# Nanobody substitutions against a bacterial ASCH domain-containing protein

Target sequence: MKSRTYTGINIQWPISEEITSGRKTIETRTYALPEKFLNQEMLLIETPGKSQAFKSRIVAIIKFVSSTEYKSKTEFYKDVSKHLVDKNSPWAWKDKKKYGWGVKVIKTFSPPIEFKGKKGIVYTKNISVDHWN

Starting nanobody, numbered sequentially along the chain: QVQLVESGGGLVQAGGSLRLSCAASGRTSSIYANGWFRQAPGKERESVAAIGVSGGSTHYADSVKGRFTISRDNSKNTVYLQMNSLKPEDTAVYYCAALLPGSRFEVESYQYWGQGTQVTVSS

Predicted starting complex, target first:
Amino acid sequence: MKSRTYTGINIQWPISEEITSGRKTIETRTYALPEKFLNQEMLLIETPGKSQAFKSRIVAIIKFVSSTEYKSKTEFYKDVSKHLVDKNSPWAWKDKKKYGWGVKVIKTFSPPIEFKGKKGIVYTKNISVDHWN
Amino acid sequence: QVQLVESGGGLVQAGGSLRLSCAASGRTSSIYANGWFRQAPGKERESVAAIGVSGGSTHYADSVKGRFTISRDNSKNTVYLQMNSLKPEDTAVYYCAALLPGSRFEVESYQYWGQGTQVTVSS
């Protein structure tokens, strides 16, 4: 068992589970992946949202391996099988830029690790986690 | 469109058990999660349990943890709520709901709801 310090990224359930299950291999955002995170191990912090009565938890170690700016609606929807954002999604292509962050799952935690997170933030620095090989 | 139909509600004595079912039909391949909610007279609707479609992760309200179990049969597009050790405080109309992919501003909203099924727990 080793203890390491990570930056965590908040992703709301059930989108977090689409990543940990391997169905979603592209996380979509309206901004490019910050260079400091490229190829860096990060914690996936699963957040509950308004409708759920559970607390945030650390579910995985992930790595963002690419950042692609989508130049058109057509280009964006060619990746629908990877980002899982179809035309009916609230994240559908609109008048803002879309970026695809290629994501790989390095390790999943079973059971997930309890985490006291805050709403309204995306990143939490200096999280110390013990994990198993 | 997704349609949800609950069944299995009824009258039961305290300490008893019931199993609720929620059959989904229509565009079910778009569902990311299912949830059970309940509403007692004069109270706001509250989350009871939720289950993720892809990985099957489950979540429970503290008030039902250890007594209720949510499960899903993907082959039948049916979600269940096994309710054990029932208390009078569990008396409510129970609704199943489906969550489709949402925006950051709307991701907490379940878009499709069943008609509800009454559960009454008597002392």
């Amino acid at each position: 068992m080793k203890s390491r310090t990570y930056t965590g990224i908040n992703i709301q359930w059930p989108i977090s589970e689409e990543i940990t299950s391997g169905r979603k291999t592209i996380e979509t955002r309206t901004y490019a992946l910050p260079e400091k995170f490229l190829n860096q191990e990060m914690l996936l912090i699963e957040t509950p949202g308004k409708s759920q009565a559970f607390k945030s938890r650390i579910v995985a170690i992930i790595k963002f391996v690419s950042s692609t700016e989508y130049k058109s609606k057509t280009e964006f929807y060619k990746d629908v099988s990877k980002h899982l954002v179809d035309k009916n999604s609230p994240w559908a292509w609109k008048d803002k830029k879309k970026y695809g962050w290629g994501v790989k799952v390095i390790k999943t935690f079973s059971p997930p690790i309890e985490f006291k997170g805050k709403k309204g933030i995306v990143y939490t620095k200096n999280i110390s986690v013990d994990h198993w090989n | 469109q997704v349609q949800l139909v609950e069944s299995g509600g009824g009258l039961v004595q305290a300490g008893g058990s019931l199993r609720l079912s929620c059959a989904a039909s229509g565009r079910t391949s778009s569902i990311y999660a299912n949830g059970w909610f309940r509403q007692a007279p004069g109270k706001e609707r509250e989350s009871v349990a939720a289950i993720g479609v892809s990985g099957g992760s489950t979540h429970y309200a503290d008030s039902v943890k250890g007594r209720f179990t949510i499960s899903r049969d993907n082959s039948k597009n049916t979600v269940y709520l096994q309710m054990n050790s029932l208390k009078p405080e569990d008396t409510a109309v129970y609704y199943c709901a489906a969550l489709l992919p949402g925006s950051r501003f709307e991701v907490e909203s379940y878009q499709y709801w069943g008609q509800g099924t009454q559960v009454t727990v008597s002392s």

Every structure here, and every gain, loss or tie in binding, is computed rather than measured.

## Serine 103 to threonine

The parent sequence, meaning the best design so far, is initially the starting nanobody. Its CDR3 Ser103 grazes target Trp91. Is the threonine design expected to keep, gain or lose binding?

Prediction: Likely to keep it. Thr103 forms a backbone-to-backbone hydrogen bond with target Asn88, without evident benefit. The parent stays.

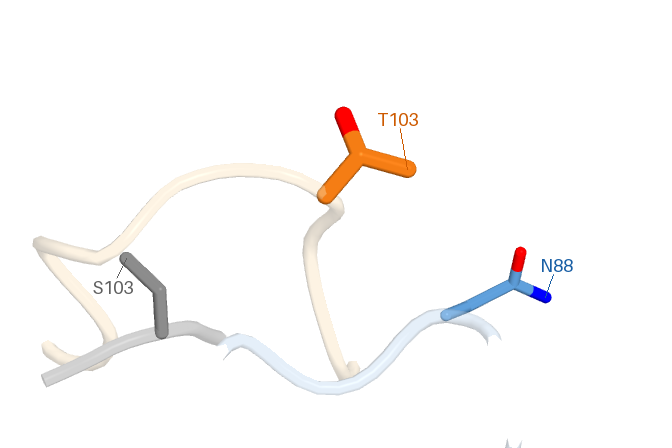
Serine 103 to threonine near target Asn88, with the old side chain gray, the new one orange and the target blue. Dashes in these pictures mark polar contacts in a single prediction; the description keeps to bonds found in a majority of the models.

## Arginine 104 to methionine, valine 107 to isoleucine

In CDR3, Arg104 rests against target Trp91, while Val107 brushes target Gln12 and Trp91. Is this design predicted to bind worse than the parent?

Prediction: Yes, worse. No reliable binding arrangement emerges, and neither substitution can be blamed individually.

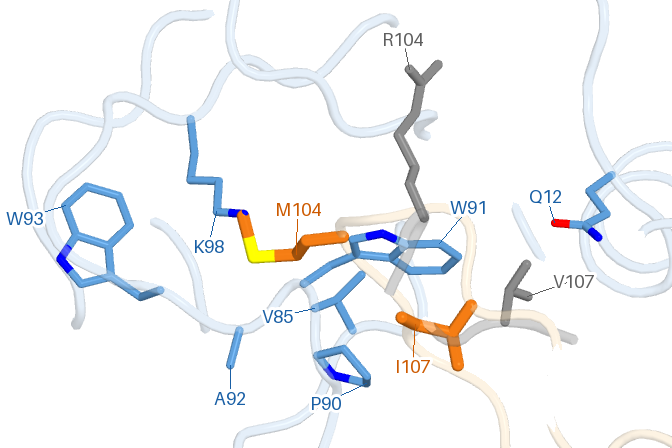
Arginine 104 to methionine and valine 107 to isoleucine, overlaid on the parent's pose near target Gln12 and Trp91.

## Histidine 59 to tryptophan

His59 in CDR2 hydrogen-bonds to target Trp13 and Arg57 and lies against target Trp13 and Phe54. Is modelled binding preserved with tryptophan?

Prediction: No, it is greatly reduced, and the binder's placement becomes uncertain. Histidine's compact ring can both donate and accept hydrogen bonds. Tryptophan's only donates, and is probably too large here.

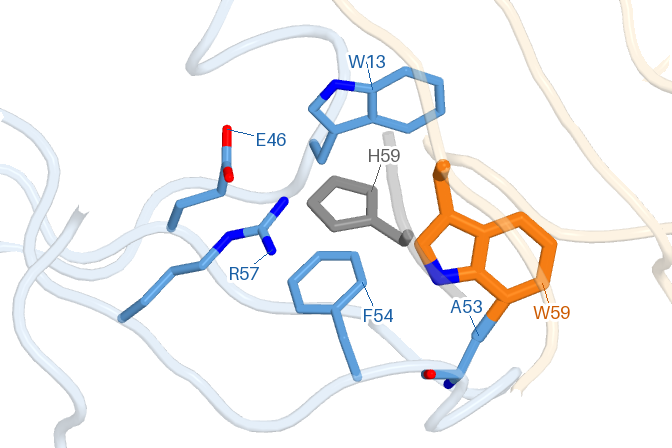
Histidine 59 to tryptophan among target Trp13, Phe54 and Arg57.

## Alanine 50 to serine, serine 103 to tryptophan

Ala50 in CDR2 sits against target Trp13, and binder Ser103 grazes target Trp91. Should this pair hurt or help predicted binding?

Prediction: It hurts, leaving no dependable pose. Either a hydroxyl at a nonpolar contact or a bulky ring in CDR3 could be responsible.

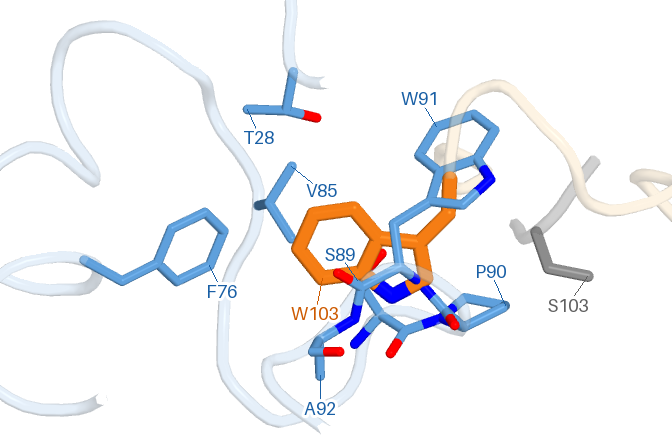
Serine 103 to tryptophan, overlaid on the parent's pose near target Pro90 and Trp91.

## Arginine 104 to glycine

This substitution removes the CDR3 side chain lying against target Trp91. Is the design expected to keep, gain or lose binding?

Prediction: Likely to lose binding. No trustworthy pose results. With the loop as it stands, the arginine's contact may help hold CDR3 in place.

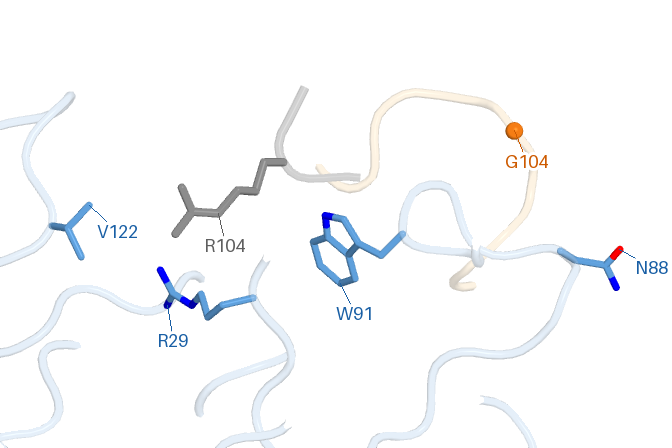
Arginine 104 to glycine, overlaid on the parent's pose near target Trp91.

## Tyrosine 32 to tryptophan, serine 57 to aspartate

Tyr32 in CDR1 contacts target Pro14, Ile15, Glu18 and Leu84. Ser57 in CDR2 hydrogen-bonds to target Trp13 and Glu17. Is predicted binding worse than the parent's?

Prediction: Yes, worse, with the binding geometry unresolved. Aspartate could repel target Glu17, or tryptophan could crowd its neighbours.

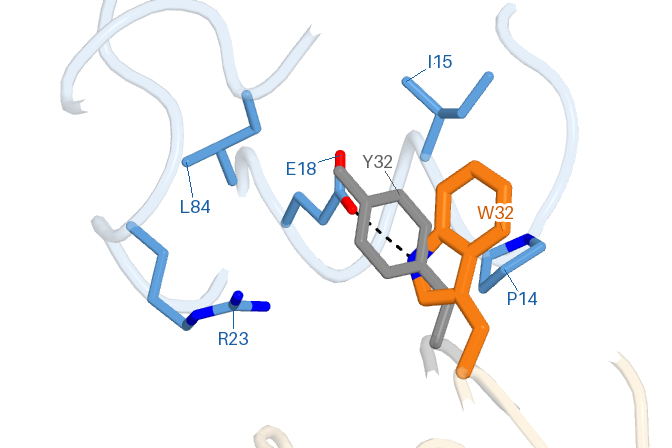
Tyrosine 32 to tryptophan beside target Pro14, Ile15, Glu18 and Leu84.

## Tyrosine 32 to glycine, serine 103 to glycine

This design removes the CDR1 ring beside target Pro14, Ile15, Glu18 and Leu84, and the CDR3 serine near target Trp91. Is modelled binding preserved?

Prediction: Preserved and improved, making this the parent sequence. Gly32 lightly touches target Pro14 and Glu18, and Gly103 skims target Ile15, Val85 and Trp91. Binder Ser54 trades its hydrogen bond to target Glu18 for packing. These contacts do not explain the gain, though glycine's backbone freedom may let a loop settle better.

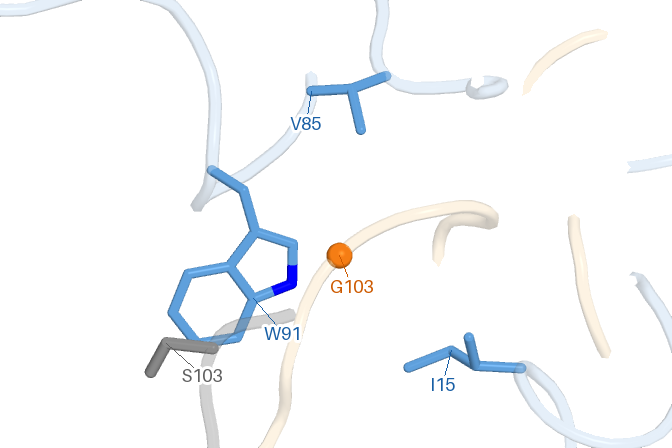
Serine 103 to glycine near target Ile15, Val85 and Trp91.

## Leucine 100 to arginine, phenylalanine 105 to valine

In CDR3, Leu100 lies against target Ser89 and Pro90. Phe105 contacts target Trp91, and its backbone hydrogen-bonds to target Gln12. Does the pair hurt or help computed binding?

Prediction: Neither, so the parent stays. Arg100 forms a salt bridge with target Asp86 and contacts target Asn88 and Ser89, while Val105 only brushes target Asn10 and Gln12. The charge pairing may offset the lost aromatic contact.

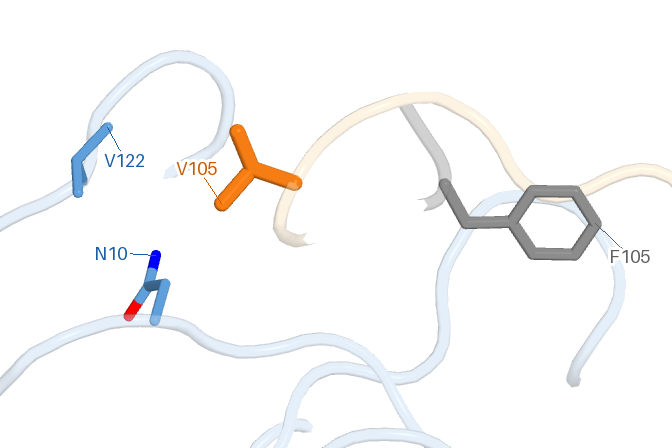
Phenylalanine 105 to valine near target Asn10 and Val122.

## Glycine 52 to methionine

Gly52 in CDR2 lightly touches target Trp13 and Glu17. Is the methionine design expected to keep, gain or lose binding?

Prediction: Likely to lose a great deal, and no credible pose is found. CDR2 probably approaches the target too closely to fit a long side chain here.

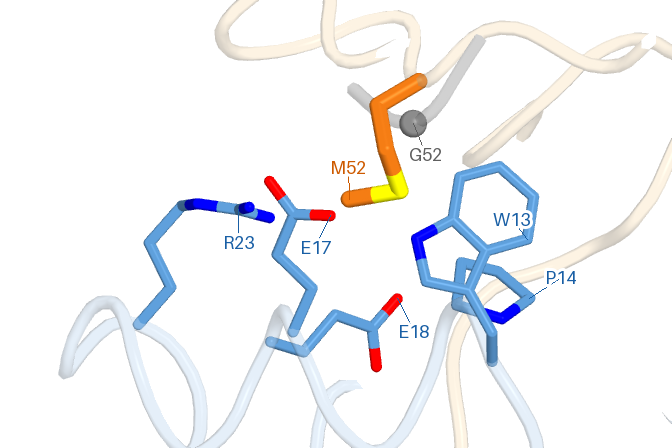
Glycine 52 to methionine near target Trp13, Pro14 and Glu17.

## Serine 30 to threonine, glycine 32 to aspartate

In CDR1, Ser30 grazes target Asp86, and Gly32 grazes target Pro14 and Glu18. Is this design predicted to bind worse than the parent?

Prediction: Yes, worse. Thr30 makes no lasting contact. Asp32 forms a salt bridge with target Arg23 but presses against the like-charged target Glu18. Binder Ala33 and Ser54 lose their packing with target Trp13 and Glu18, respectively. Repulsion may outweigh the salt bridge, though the aspartate is not tested alone.

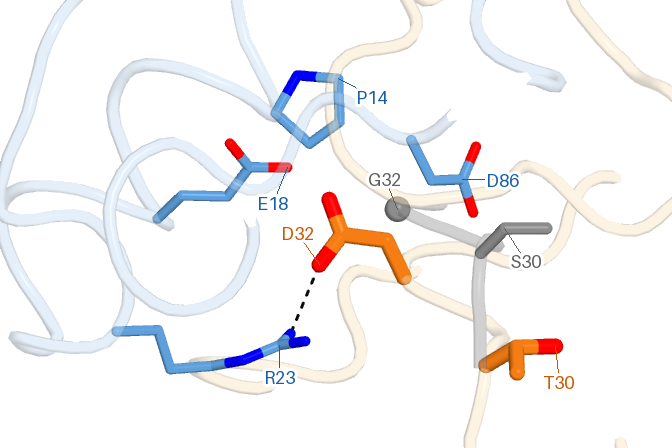
Glycine 32 to aspartate and serine 30 to threonine near target Glu18, Arg23 and Asp86.

## Arginine 104 to glycine, in the current parent

With glycines now at binder positions 32 and 103, Arg104 hydrogen-bonds to target Trp91 through its backbone. Is modelled binding preserved without its side chain?

Prediction: Preserved and improved, and this becomes the parent. Gly104 skims target Ile15, Glu27, Thr28 and Arg29, while binder Gly56 loses its backbone hydrogen bond to target Glu17. The same substitution lowers predicted binding in the starting nanobody, so context matters. Perhaps the neighbouring Gly103 permits a loop path on which arginine is a hindrance.

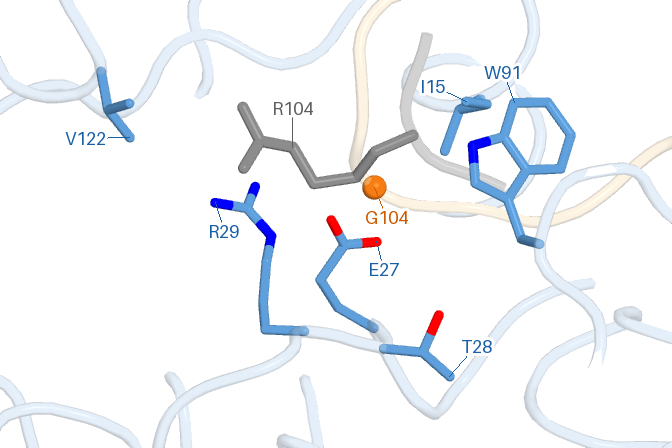
Arginine 104 to glycine near target Ile15, Glu27, Arg29 and Trp91.

## Glycine 32 to tyrosine, proline 101 to threonine

Gly32 in CDR1 brushes target Pro14 and Glu18, and Pro101 in CDR3 rests against target Leu84. Should this pair hurt or help predicted binding?

Prediction: It helps, and both substitutions carry forward. The binder shifts, with Tyr32 lightly touching target Pro14, Glu18, Arg23 and Leu84, and Thr101 near target Asn88, Ser89 and Pro90. Binder Ser54 and Gly56 regain hydrogen bonds to target Glu18 and Glu17, respectively, and framework Ser47 meets target Phe54. Replacing the rigid proline may allow this reseating, but the credit cannot be divided.

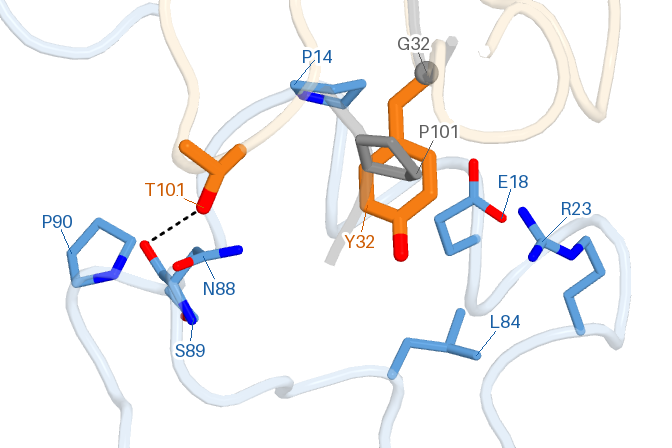
Proline 101 to threonine and glycine 32 to tyrosine near target Glu18, Leu84, Asn88 and Ser89.

## Glycine 56 to arginine, glycine 103 to threonine

The backbone of CDR2 Gly56 hydrogen-bonds to target Glu17. Gly103 in CDR3 skims target Gln12, Trp13, Pro14 and Trp91. Is the design expected to keep, gain or lose binding?

Prediction: Likely to lose heavily. Arg56 only grazes target Glu17, Thr20 and Ser21. Thr103 hydrogen-bonds to target Gln12 and lies along target residues 12 to 15. Although CDR2 forms some new bonds, binder Ser54 loses those to target Glu18 and Arg23, and binder Gly55 loses its bond to target Glu17. Threonine 103 is tolerated in the starting nanobody, which suggests that the arginine or the remodelled CDR3 makes the difference.

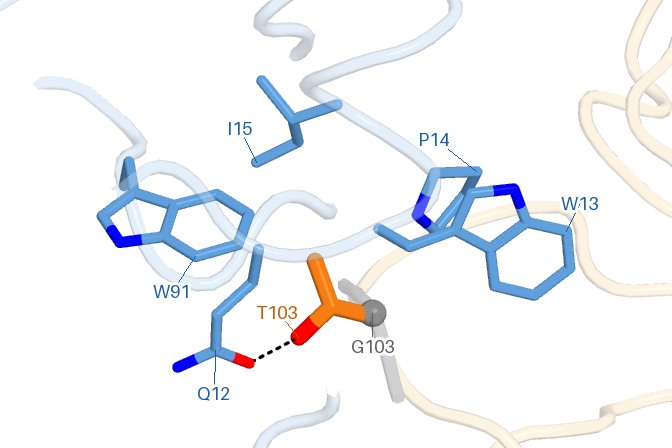
Glycine 103 to threonine beside target Gln12, Trp13, Pro14 and Ile15.

## Glycine 102 to alanine, phenylalanine 105 to aspartate

In CDR3, Gly102 brushes target Pro14, Ile15, Pro90 and Trp91. Phe105 now nestles among target Trp13, Pro48, Ser51 and Phe54. Is predicted binding worse than the parent's?

Prediction: Yes, far worse. The pose shifts: Ala102 meets target Leu84, while Asp105 contacts target Arg29 and hydrogen-bonds to target Thr30. Binder Gly104 loses its backbone bond to target Trp13. A carboxylate probably suits phenylalanine's largely nonpolar site poorly, though alanine may also constrain the loop.

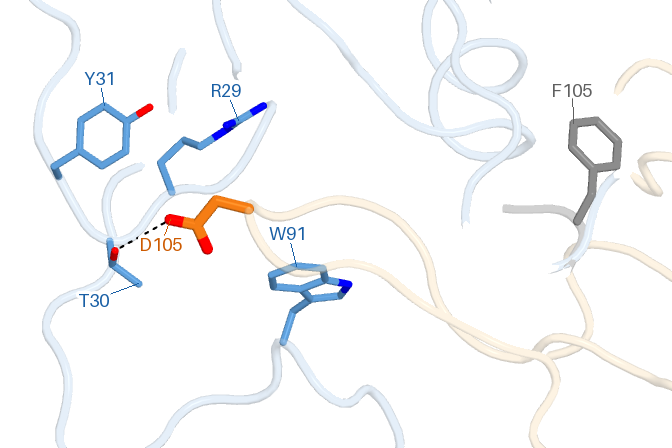
Phenylalanine 105 to aspartate near target Arg29, Thr30 and Trp91.

## Glutamine 111 to glutamate

Gln111 in CDR3 has no persistent contact with the target. Is modelled binding preserved with glutamate?

Prediction: No, it is sharply reduced. Glu111 grazes target Pro90, binder Glu106 loses contact with target Ser51, and binder His59 gains a hydrogen bond to target Arg57. These small changes do not explain so large a loss.

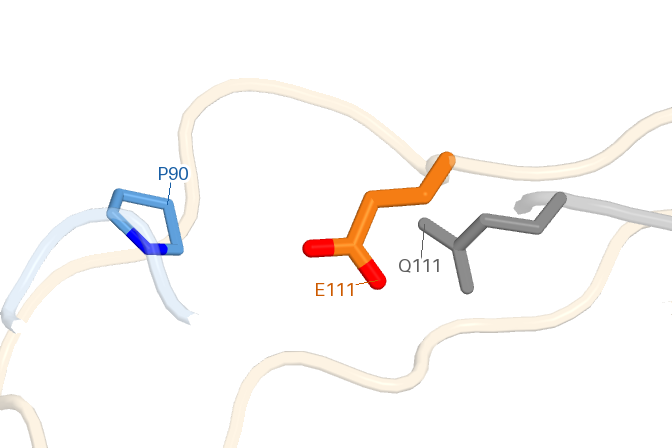
Glutamine 111 to glutamate near target Pro90.

## Phenylalanine 105 to methionine

Phe105 in CDR3 lies against target Trp13, Pro48, Ser51 and Phe54. Should methionine hurt or help predicted binding?

Prediction: It helps, and the substitution is kept. Met105 retains contact with target Trp13, Pro48 and Phe54 and adds a backbone-to-backbone hydrogen bond with target Pro48. Binder Thr58 and His59 gain hydrogen bonds to target Arg57, and framework Lys65 forms a salt bridge with target Glu114. A flexible, nonpolar side chain may fill this site while letting the binder sit closer.

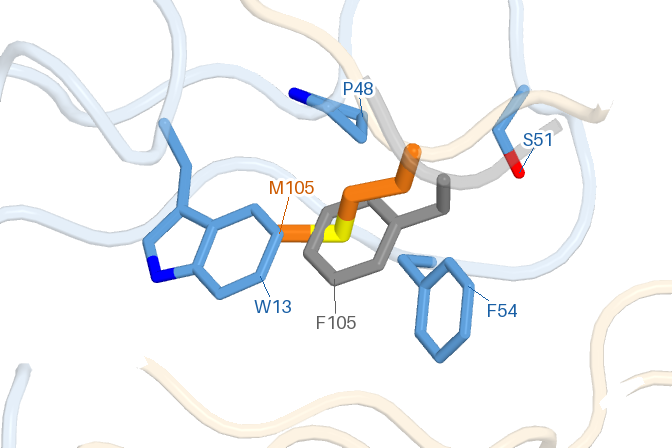
Phenylalanine 105 to methionine among target Trp13, Pro48, Ser51 and Phe54.

## The best design and what the target wants

The methionine design is the best overall, with predicted binding far above the start and a confidently modelled interface. It carries proline 101 to threonine, serine 103 to glycine, arginine 104 to glycine and phenylalanine 105 to methionine. Position 32 is back to tyrosine.

Final sequence: QVQLVESGGGLVQAGGSLRLSCAASGRTSSIYANGWFRQAPGKERESVAAIGVSGGSTHYADSVKGRFTISRDNSKNTVYLQMNSLKPEDTAVYYCAALLTGGGMEVESYQYWGQGTQVTVSS

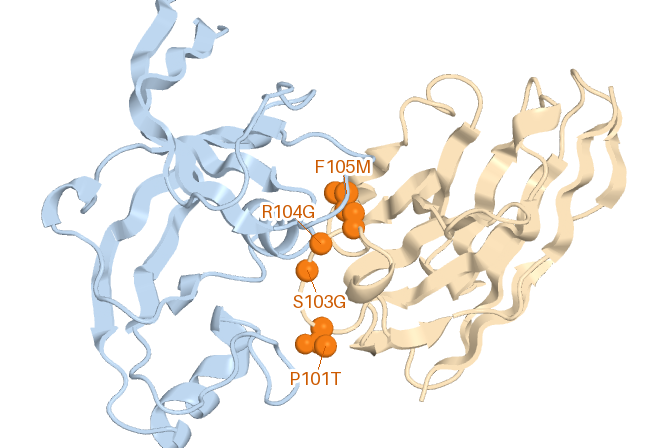
The final complex, with the target pale blue, the binder pale orange and side chains that differ from the start as orange spheres.

The predictions favor covering target Trp13, Pro14 and Phe54 with small or nonpolar side chains: binder Ala33, Ala50, Leu99 and Met105. Binder His59 adds both packing and hydrogen bonds to target Trp13 and Arg57. Target Glu17, Glu18 and Arg23 are matched by a compact CDR2, with hydroxyls from Ser54 and Ser57 and backbone bonds from Gly55 and Gly56. Binder Tyr32 lies against target Glu18, and binder Lys65 pairs with target Glu114.

In CDR3, the predictions favor Thr101 beside target Asn88 and Ser89, followed by a run of glycines, with Gly104 helping only in the altered context. The backbones of binder Gly104 and Met105 then bond to target Trp13 and Pro48, respectively.

They disfavor methionine at binder position 52, tryptophan at 59 and glutamate at 111. On the weaker evidence of paired substitutions, they also disfavor aspartate at binder positions 32, 57 and 105, and bulky side chains at 56 and 103.